Changing a nanobody against an Hpt domain

The starting design is a nanobody modelled against the helices of an Hpt domain-containing protein from Phaeodactylibacter luteus. Nothing here has been assayed, so every structure and every effect on binding is a model's prediction.

Target: MPAAKRLKPLPANCNGNITWPPKKGANKPKMSDFEHKKNVLFNLEDLAELVGGDTDMIREILALFLQETPQTLRYLNAAIEQEDYAAMYQAAHKLKSSLKLLKAEAALQLALQTEEEAKKPEERAVGKIRALARALEERTKETIGAIQQSGILQ

Starting nanobody: QVQLAESGGGLVQAGGSLRLSCAASGRLDSFLLLGWFRQAPGKERDFVAGIFADFDVPYYADSVKGRFTITRDNYKNTLYLQMDSLKPEDTAVYYCKGLRGPASSPRVTSVWGQGTLVTVSS

This is the structural model for those sequences.
Amino acid sequence: MPAAKRLKPLPANCNGNITWPPKKGANKPKMSDFEHKKNVLFNLEDLAELVGGDTDMIREILALFLQETPQTLRYLNAAIEQEDYAAMYQAAHKLKSSLKLLKAEAALQLALQTEEEAKKPEERAVGKIRALARALEERTKETIGAIQQSGILQ
Amino acid sequence: QVQLAESGGGLVQAGGSLRLSCAASGRLDSFLLLGWFRQAPGKERDFVAGIFADFDVPYYADSVKGRFTITRDNYKNTLYLQMDSLKPEDTAVYYCKGLRGPASSPRVTSVWGQGTLVTVSS
Repeated sequence: MPAAKRLKPLPANCNGNITWPPKKGANKPKMSDFEHKKNVLFNLEDLAELVGGDTDMIREILALFLQETPQTLRYLNAAIEQEDYAAMYQAAHKLKSSLKLLKAEAALQLALQTEEEAKKPEERAVGKIRALARALEERTKETIGAIQQSGILQ
Repeated sequence: QVQLAESGGGLVQAGGSLRLSCAASGRLDSFLLLGWFRQAPGKERDFVAGIFADFDVPYYADSVKGRFTITRDNYKNTLYLQMDSLKPEDTAVYYCKGLRGPASSPRVTSVWGQGTLVTVSS
């Protein structure tokens, strides 16, 4: 099976892989998967409302997210290696804002937890934050991949 | 709860300049996205310019690129739209809009201002 954009103008066919305006094709999970999950990969409803449905603006904003988010993750990892809790907080806070806008719920929850742990470091805090950051990076890369697979940016 | 209020609209001749302000009743840094929209008589509301708050990067509709500049001042809790080289087709009611995402909530809500009229005469 090709890793193609299999959903039609991608309405809501792949964990919130919504092409905006709707486009074709991706894997189609069952509707019950959407209803029970906190792992929606992305959803563009709030972004689309802000830009009045301008698909070129949506593409530019998503391209910015794809460009900047790997850098923010690298910054977070460097902050963890230096045990710089203020920098950890700053990076987690930035990721949280972006993930909230895209409704990337699983990654968002991890960013929230990372932010909270960095704000009030306790015993063994760096180990907790490192584990959260690894999970956050994994879920965020899934969101990045879903956006790339959606065909929105082409 | 947070309110947006536009000001700075008025009558200006083509080629002229105008600066719109959008004052927030709360902190601007609680917004994920901030932007300006406009609605010309008999038309739908169109996007003009926005700013992606955490990256502080502006983005513009093609019709205003190079003529309009969006900025914000988080100290004054105010979003600005500097409009230069104004044309008659820029005549519209201009609205400020923000998407809020409070840190303690997964929800995102939208806030609109009441609008300010800009008239560009020939």

Residues are numbered sequentially along each chain, not by an antibody scheme. The nanobody's CDR1, CDR2 and nearby framework cover a hydrophobic patch formed by target Leu50, Val51, Met57, Ile61, Leu64 and Leu101. CDR2 also reaches target Glu68, Lys94 and Ser97, while CDR3 meets target Asp46, Glu49 and Lys100. Each mutant is made from the current lead, the best design so far, which at first is this one. All changes are in the nanobody.

How does Asp54Phe with Arg107Glu stack up against the current lead? Asp54 in CDR2 rests on target Lys94 and hydrogen-bonds to Ser97, while Arg107 in CDR3 only grazes target Lys100. Predicted binding is roughly level, so the lead stays. Phe54 lies against target Ser97, Ser98 and Leu101, and Glu107 remains peripheral. New packing may balance the lost hydrogen bond, but the two changes cannot be separated here.

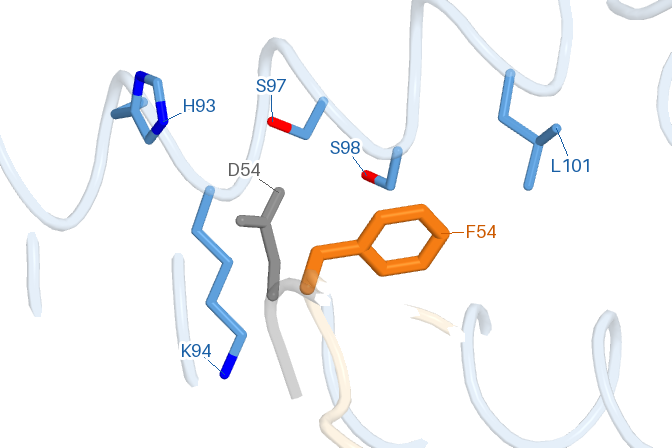
Asp54Phe beside target Lys94, Ser97, Ser98 and Leu101, with the old side chain gray, the new one orange and target residues blue. Throughout, dashed lines are the polar contacts of just the one model drawn; the text counts only contacts that most of the models share.

Should Phe52Val bind worse than the current lead? Phe52 in CDR2 sits against target Ile61, Ser98 and Leu101. No, it should bind about the same, and it is not adopted. Valine keeps only the Ile61 contact, and CDR3 loses a little packing. A smaller hydrophobic side chain apparently suffices.

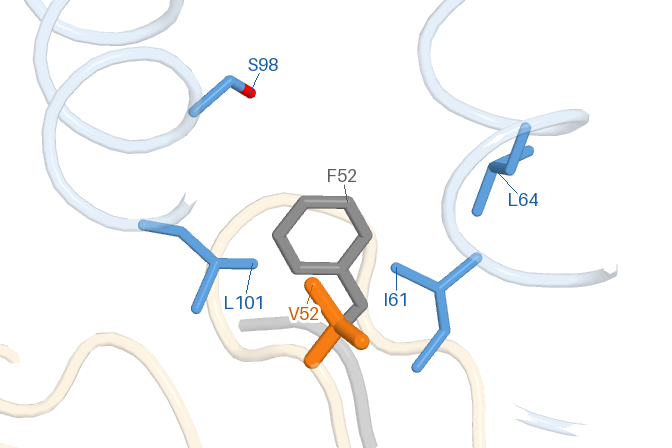
Phe52Val with target Ile61, Leu64, Ser98 and Leu101.

What's the verdict on Gly35Arg with Gly101Tyr? Gly35 in CDR1 brushes target Leu50, and the backbone of Gly101 in CDR3 hydrogen-bonds to target Lys100. It is unfavorable: predicted binding weakens, and both glycines stay. The model cannot place this mutant reliably. Either large side chain might crowd the interface or distort the nanobody.

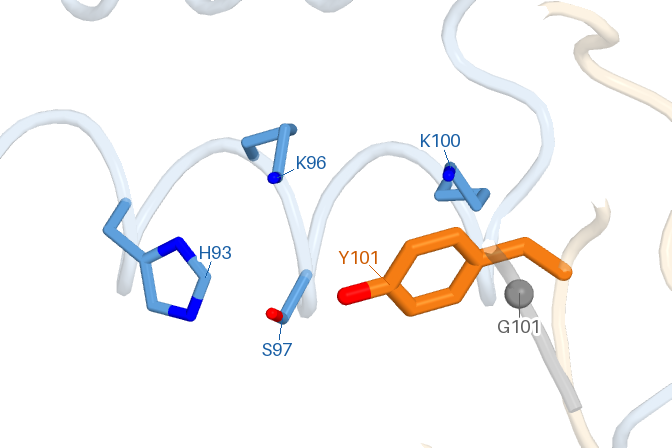
Gly101Tyr, laid onto the lead's pose, with target His93, Lys96, Ser97 and Lys100.

Does Lys97Tyr retain, exceed or fall short of the lead's binding? Lys97 in CDR3 touches target Leu50 and forms a salt bridge and a hydrogen bond with Glu49. The mutant is predicted to fall short and is dropped. Its position on the target is uncertain, but a rigid, uncharged ring may fit poorly where a flexible lysine lay beside an acid.

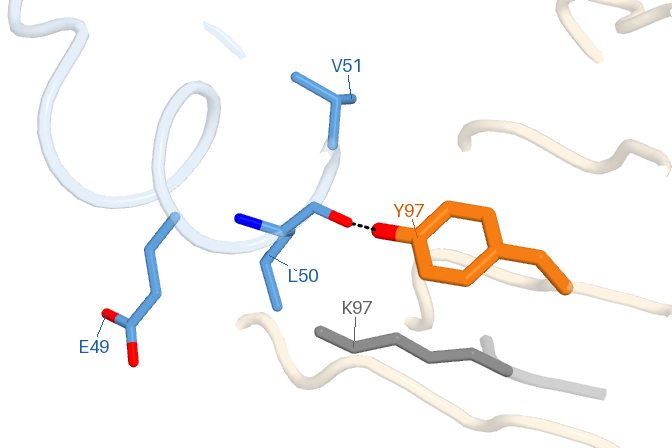
Lys97Tyr with target Glu49, Leu50 and Val51.

How does Arg107Glu alone compare with the lead? The CDR3 arginine hardly reaches target Lys100. The mutant comes out behind in predicted binding and is set aside. No dependable complex emerges, and so faint a contact does not explain the loss. Since the same change was tolerated alongside Asp54Phe, Phe54 may have compensated for it.

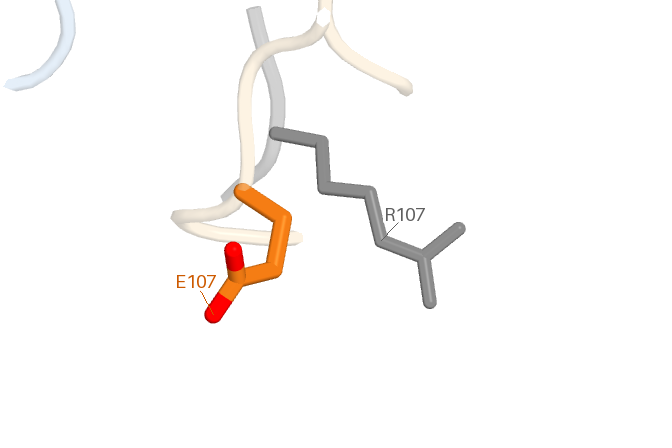
Arg107Glu, with no target residue close enough to draw.

Would Tyr59Asn bind worse than the lead? Tyr59 in CDR2 lies on target Met57 and Ile61. Yes, it is expected to bind worse, so the lead stands. The model settles on no clear arrangement. A small polar amide is probably a poor partner for these greasy side chains.

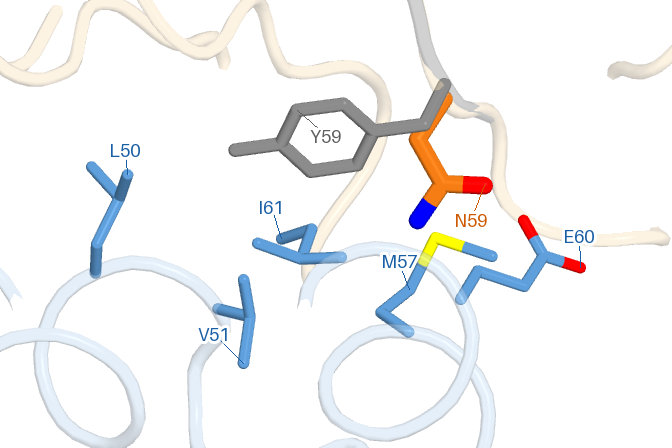
Tyr59Asn, laid onto the lead's pose, with target Met57, Glu60 and Ile61.

What is the call on Gly35His? This CDR1 glycine sits at the fringe of target Leu50. The prediction is unfavorable, with weaker binding, and the change is discarded. Again the placement is unreliable. Together with the arginine mutant, this suggests little tolerance for a bulky polar side chain here.

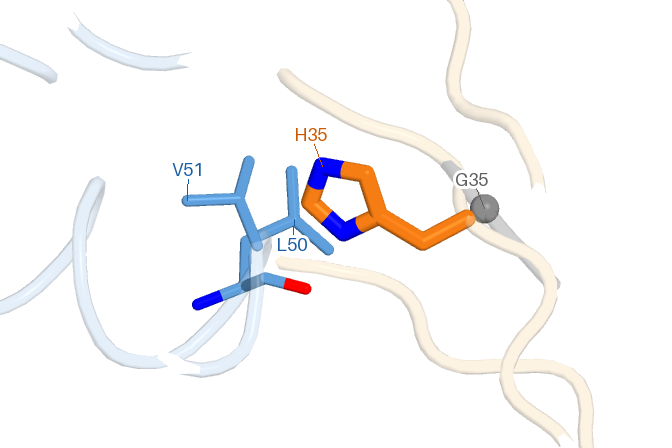
Gly35His, laid onto the lead's pose, with target Leu50 and Val51.

Does Phe55Asn match, beat or trail the lead? Phe55 in CDR2 nestles against target Leu64, Glu68 and Lys94. Its replacement trails in predicted binding and is not kept. There is no trustworthy structure to inspect, but asparagine likely cannot replace a ring that covers a leucine and the carbon stems of charged side chains.

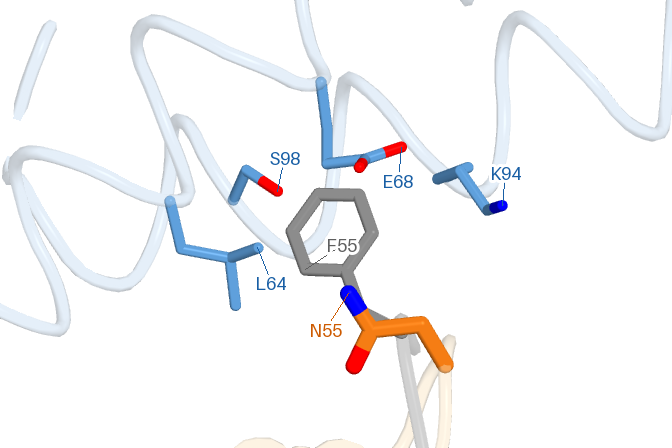
Phe55Asn, laid onto the lead's pose, with target Leu64, Glu68, Lys94 and Ser98.

Where does Val108His with Ser110Tyr stand against the lead? In CDR3, Val108 contacts target Asp46 and Lys100, and Ser110 skims target Glu49. The pair is predicted to fall behind and is dropped. How it would sit is unclear. Either ring could crowd this edge of the site, and neither can be blamed alone.

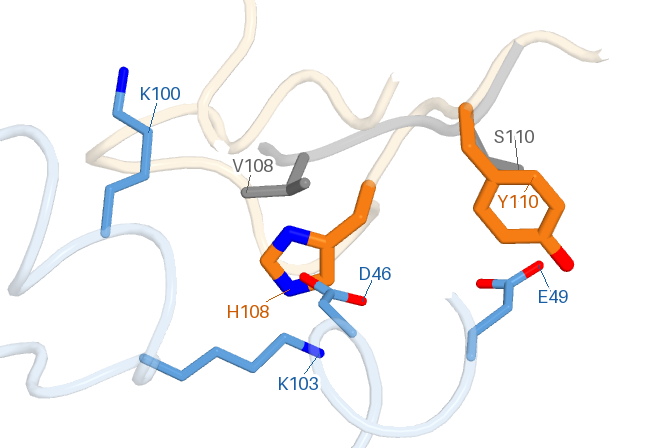
Val108His and Ser110Tyr, laid onto the lead's pose, with target Asp46, Glu49, Lys100 and Lys103.

Should Asp54Glu with Val108Leu bind less well than the lead? Asp54 meets target Lys94 and Ser97, and Val108 meets target Asp46 and Lys100. No, predicted binding is about the same, and the lead remains. Glu54 keeps the packing but loses the hydrogen bond to target Ser97, while Leu108 additionally reaches target Leu101. Both changes preserve side-chain character, which may be why they are tolerated.

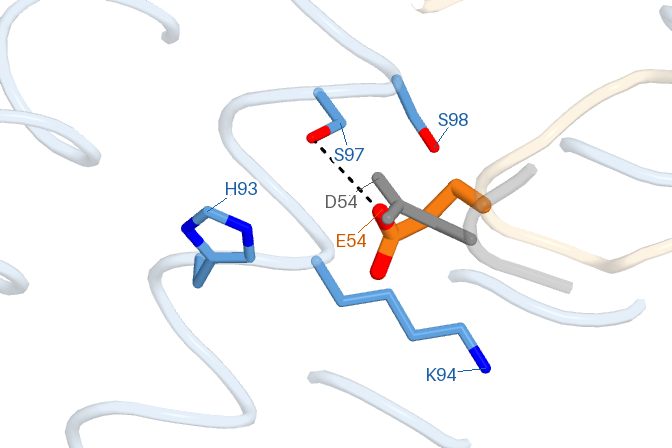
Asp54Glu with target His93, Lys94, Ser97 and Ser98.

What's the verdict on Ser105Tyr? Ser105 in CDR3 hydrogen-bonds to target Lys100 through its backbone. It is unfavorable, with weaker binding predicted, so serine stays. The model finds no convincing fit. Tyrosine has the same backbone atoms, so its bulk may instead upset the loop shape that presents them.

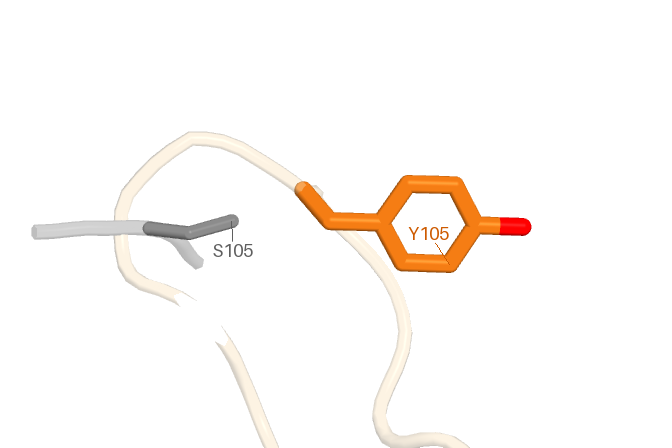
Ser105Tyr, laid onto the lead's pose, with no target residue close enough to draw.

Does Asp54Phe with Arg107Gly retain, exceed or fall short of the lead's binding? Asp54 lies by target Lys94 and Ser97, and Arg107 is just within reach of target Lys100. The pair is predicted to retain it and does not replace the lead. Phe54 again covers target Ser97, Ser98 and Leu101, while Gly107 makes no lasting contact. The salt bridge from nanobody Lys97 to target Glu49 disappears, suggesting that it is dispensable.

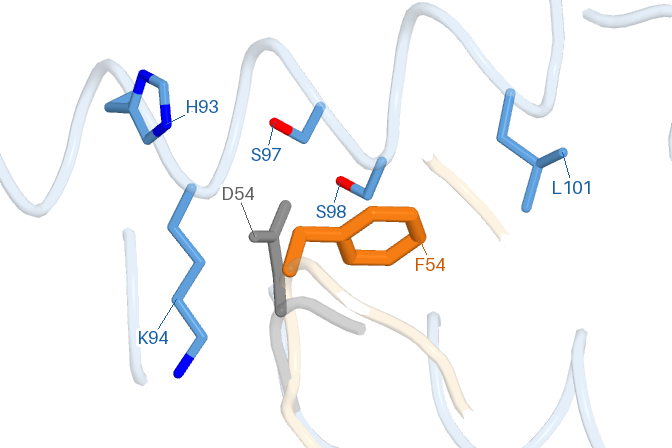
Asp54Phe with target His93, Lys94, Ser97, Ser98 and Leu101.

How does Tyr59Val stack up against the lead? The CDR2 tyrosine rests on target Met57 and Ile61. The mutant is ahead in predicted binding and becomes the current lead. The nanobody shifts, with Val59 against target Met57 and Glu60. Nanobody Asp62 approaches the like-charged target Glu60, and nanobody Lys97 loses its salt bridge, so charge pairing does not explain the gain. Valine may permit a better seating while keeping the hydrophobic character that asparagine lacked.

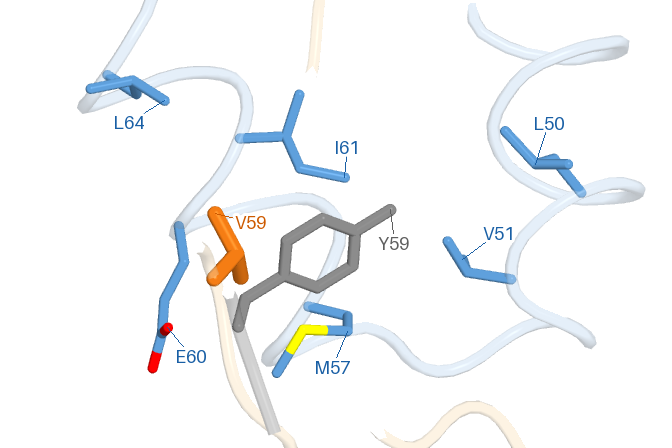
Tyr59Val with target Met57, Glu60, Ile61 and Leu64.

Should Leu33Phe bind worse than this lead? Leu33 in CDR1 touches target Leu50 and Leu101. No, it should bind better, and it becomes the lead, carrying Val59 along. Phe33 contacts only target Leu50, which nanobody Phe52 now reaches too, and nanobody Asp54 gains hydrogen bonds to target Ser98. The benefit may come from the larger ring settling its neighbors.

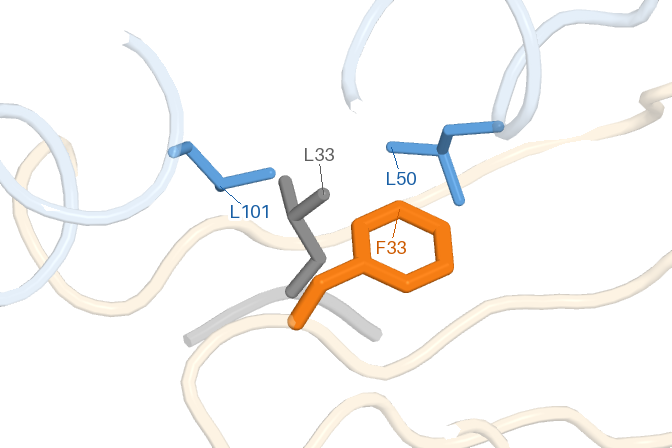
Leu33Phe with target Leu50 and Leu101.

What's the verdict on Ala53Ser with Asp54Phe? In CDR2, Ala53 grazes target Lys94 and Ser97, while Asp54 now lies against both and Ser98, hydrogen-bonding to Lys94 and Ser98. It is highly favorable: predicted binding is far stronger, and both changes are kept. Ser53 remains marginal, while Phe54 spreads over target Lys94, Ser97, Ser98 and Leu101. Nanobody Phe55 gains target Ile61, and the backbone of nanobody Asp56 hydrogen-bonds to target Glu68, although nanobody Leu32 loses its contacts. Extended hydrophobic packing is a plausible reason. Yet earlier Phe54 mutants only drew level, so Ser53, the inherited changes or the retained Arg107 may matter too.

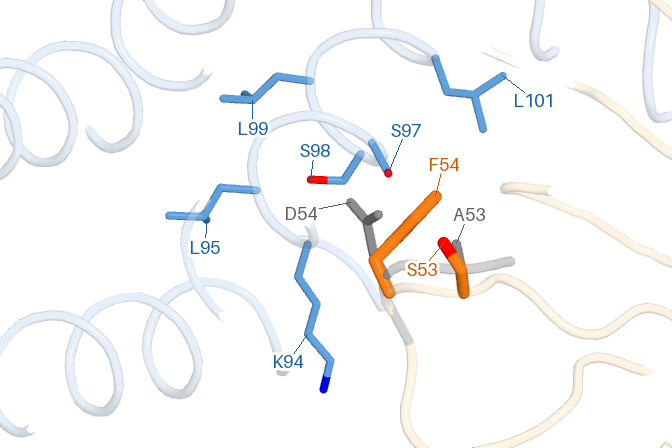
Ala53Ser and Asp54Phe with target Lys94, Ser97, Ser98 and Leu101.

The best design overall combines Leu33Phe, Ala53Ser, Asp54Phe and Tyr59Val. It is predicted to bind far better than the start, with a confidently modelled interface.

Final nanobody: QVQLAESGGGLVQAGGSLRLSCAASGRLDSFLFLGWFRQAPGKERDFVAGIFSFFDVPVYADSVKGRFTITRDNYKNTLYLQMDSLKPEDTAVYYCKGLRGPASSPRVTSVWGQGTLVTVSS

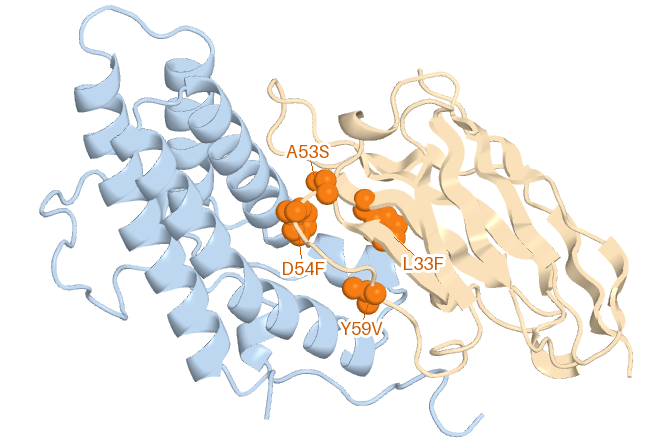
The final complex, with the target pale blue, the nanobody pale orange and the changed side chains as orange spheres.

The predictions favor broad hydrophobic coverage of this target. Nanobody Phe33, Phe37 and Phe52 gather on target Leu50, and Phe47 covers target Val51 and Met57, though position 52 also tolerated valine in the starting design. Position 55 suits an aromatic ring over target Ile61, Leu64 and Phe65, and position 59 a compact hydrophobic side chain against target Met57. Phe54, in the company of Ser53, extends the cover to target Leu101.

Around this core, the models favor keeping Lys97, Arg107 and an aliphatic residue at 108 in CDR3, along with the loop shape that lets the backbone of Gly101, Pro102 and Ser105 hydrogen-bond to target Lys100. They argue against asparagine at nanobody positions 55 and 59, bulky polar residues at 35, and tyrosine at 97 or 105. Added rings at 101, 108 and 110 are also suspect, though they were tried only in paired changes.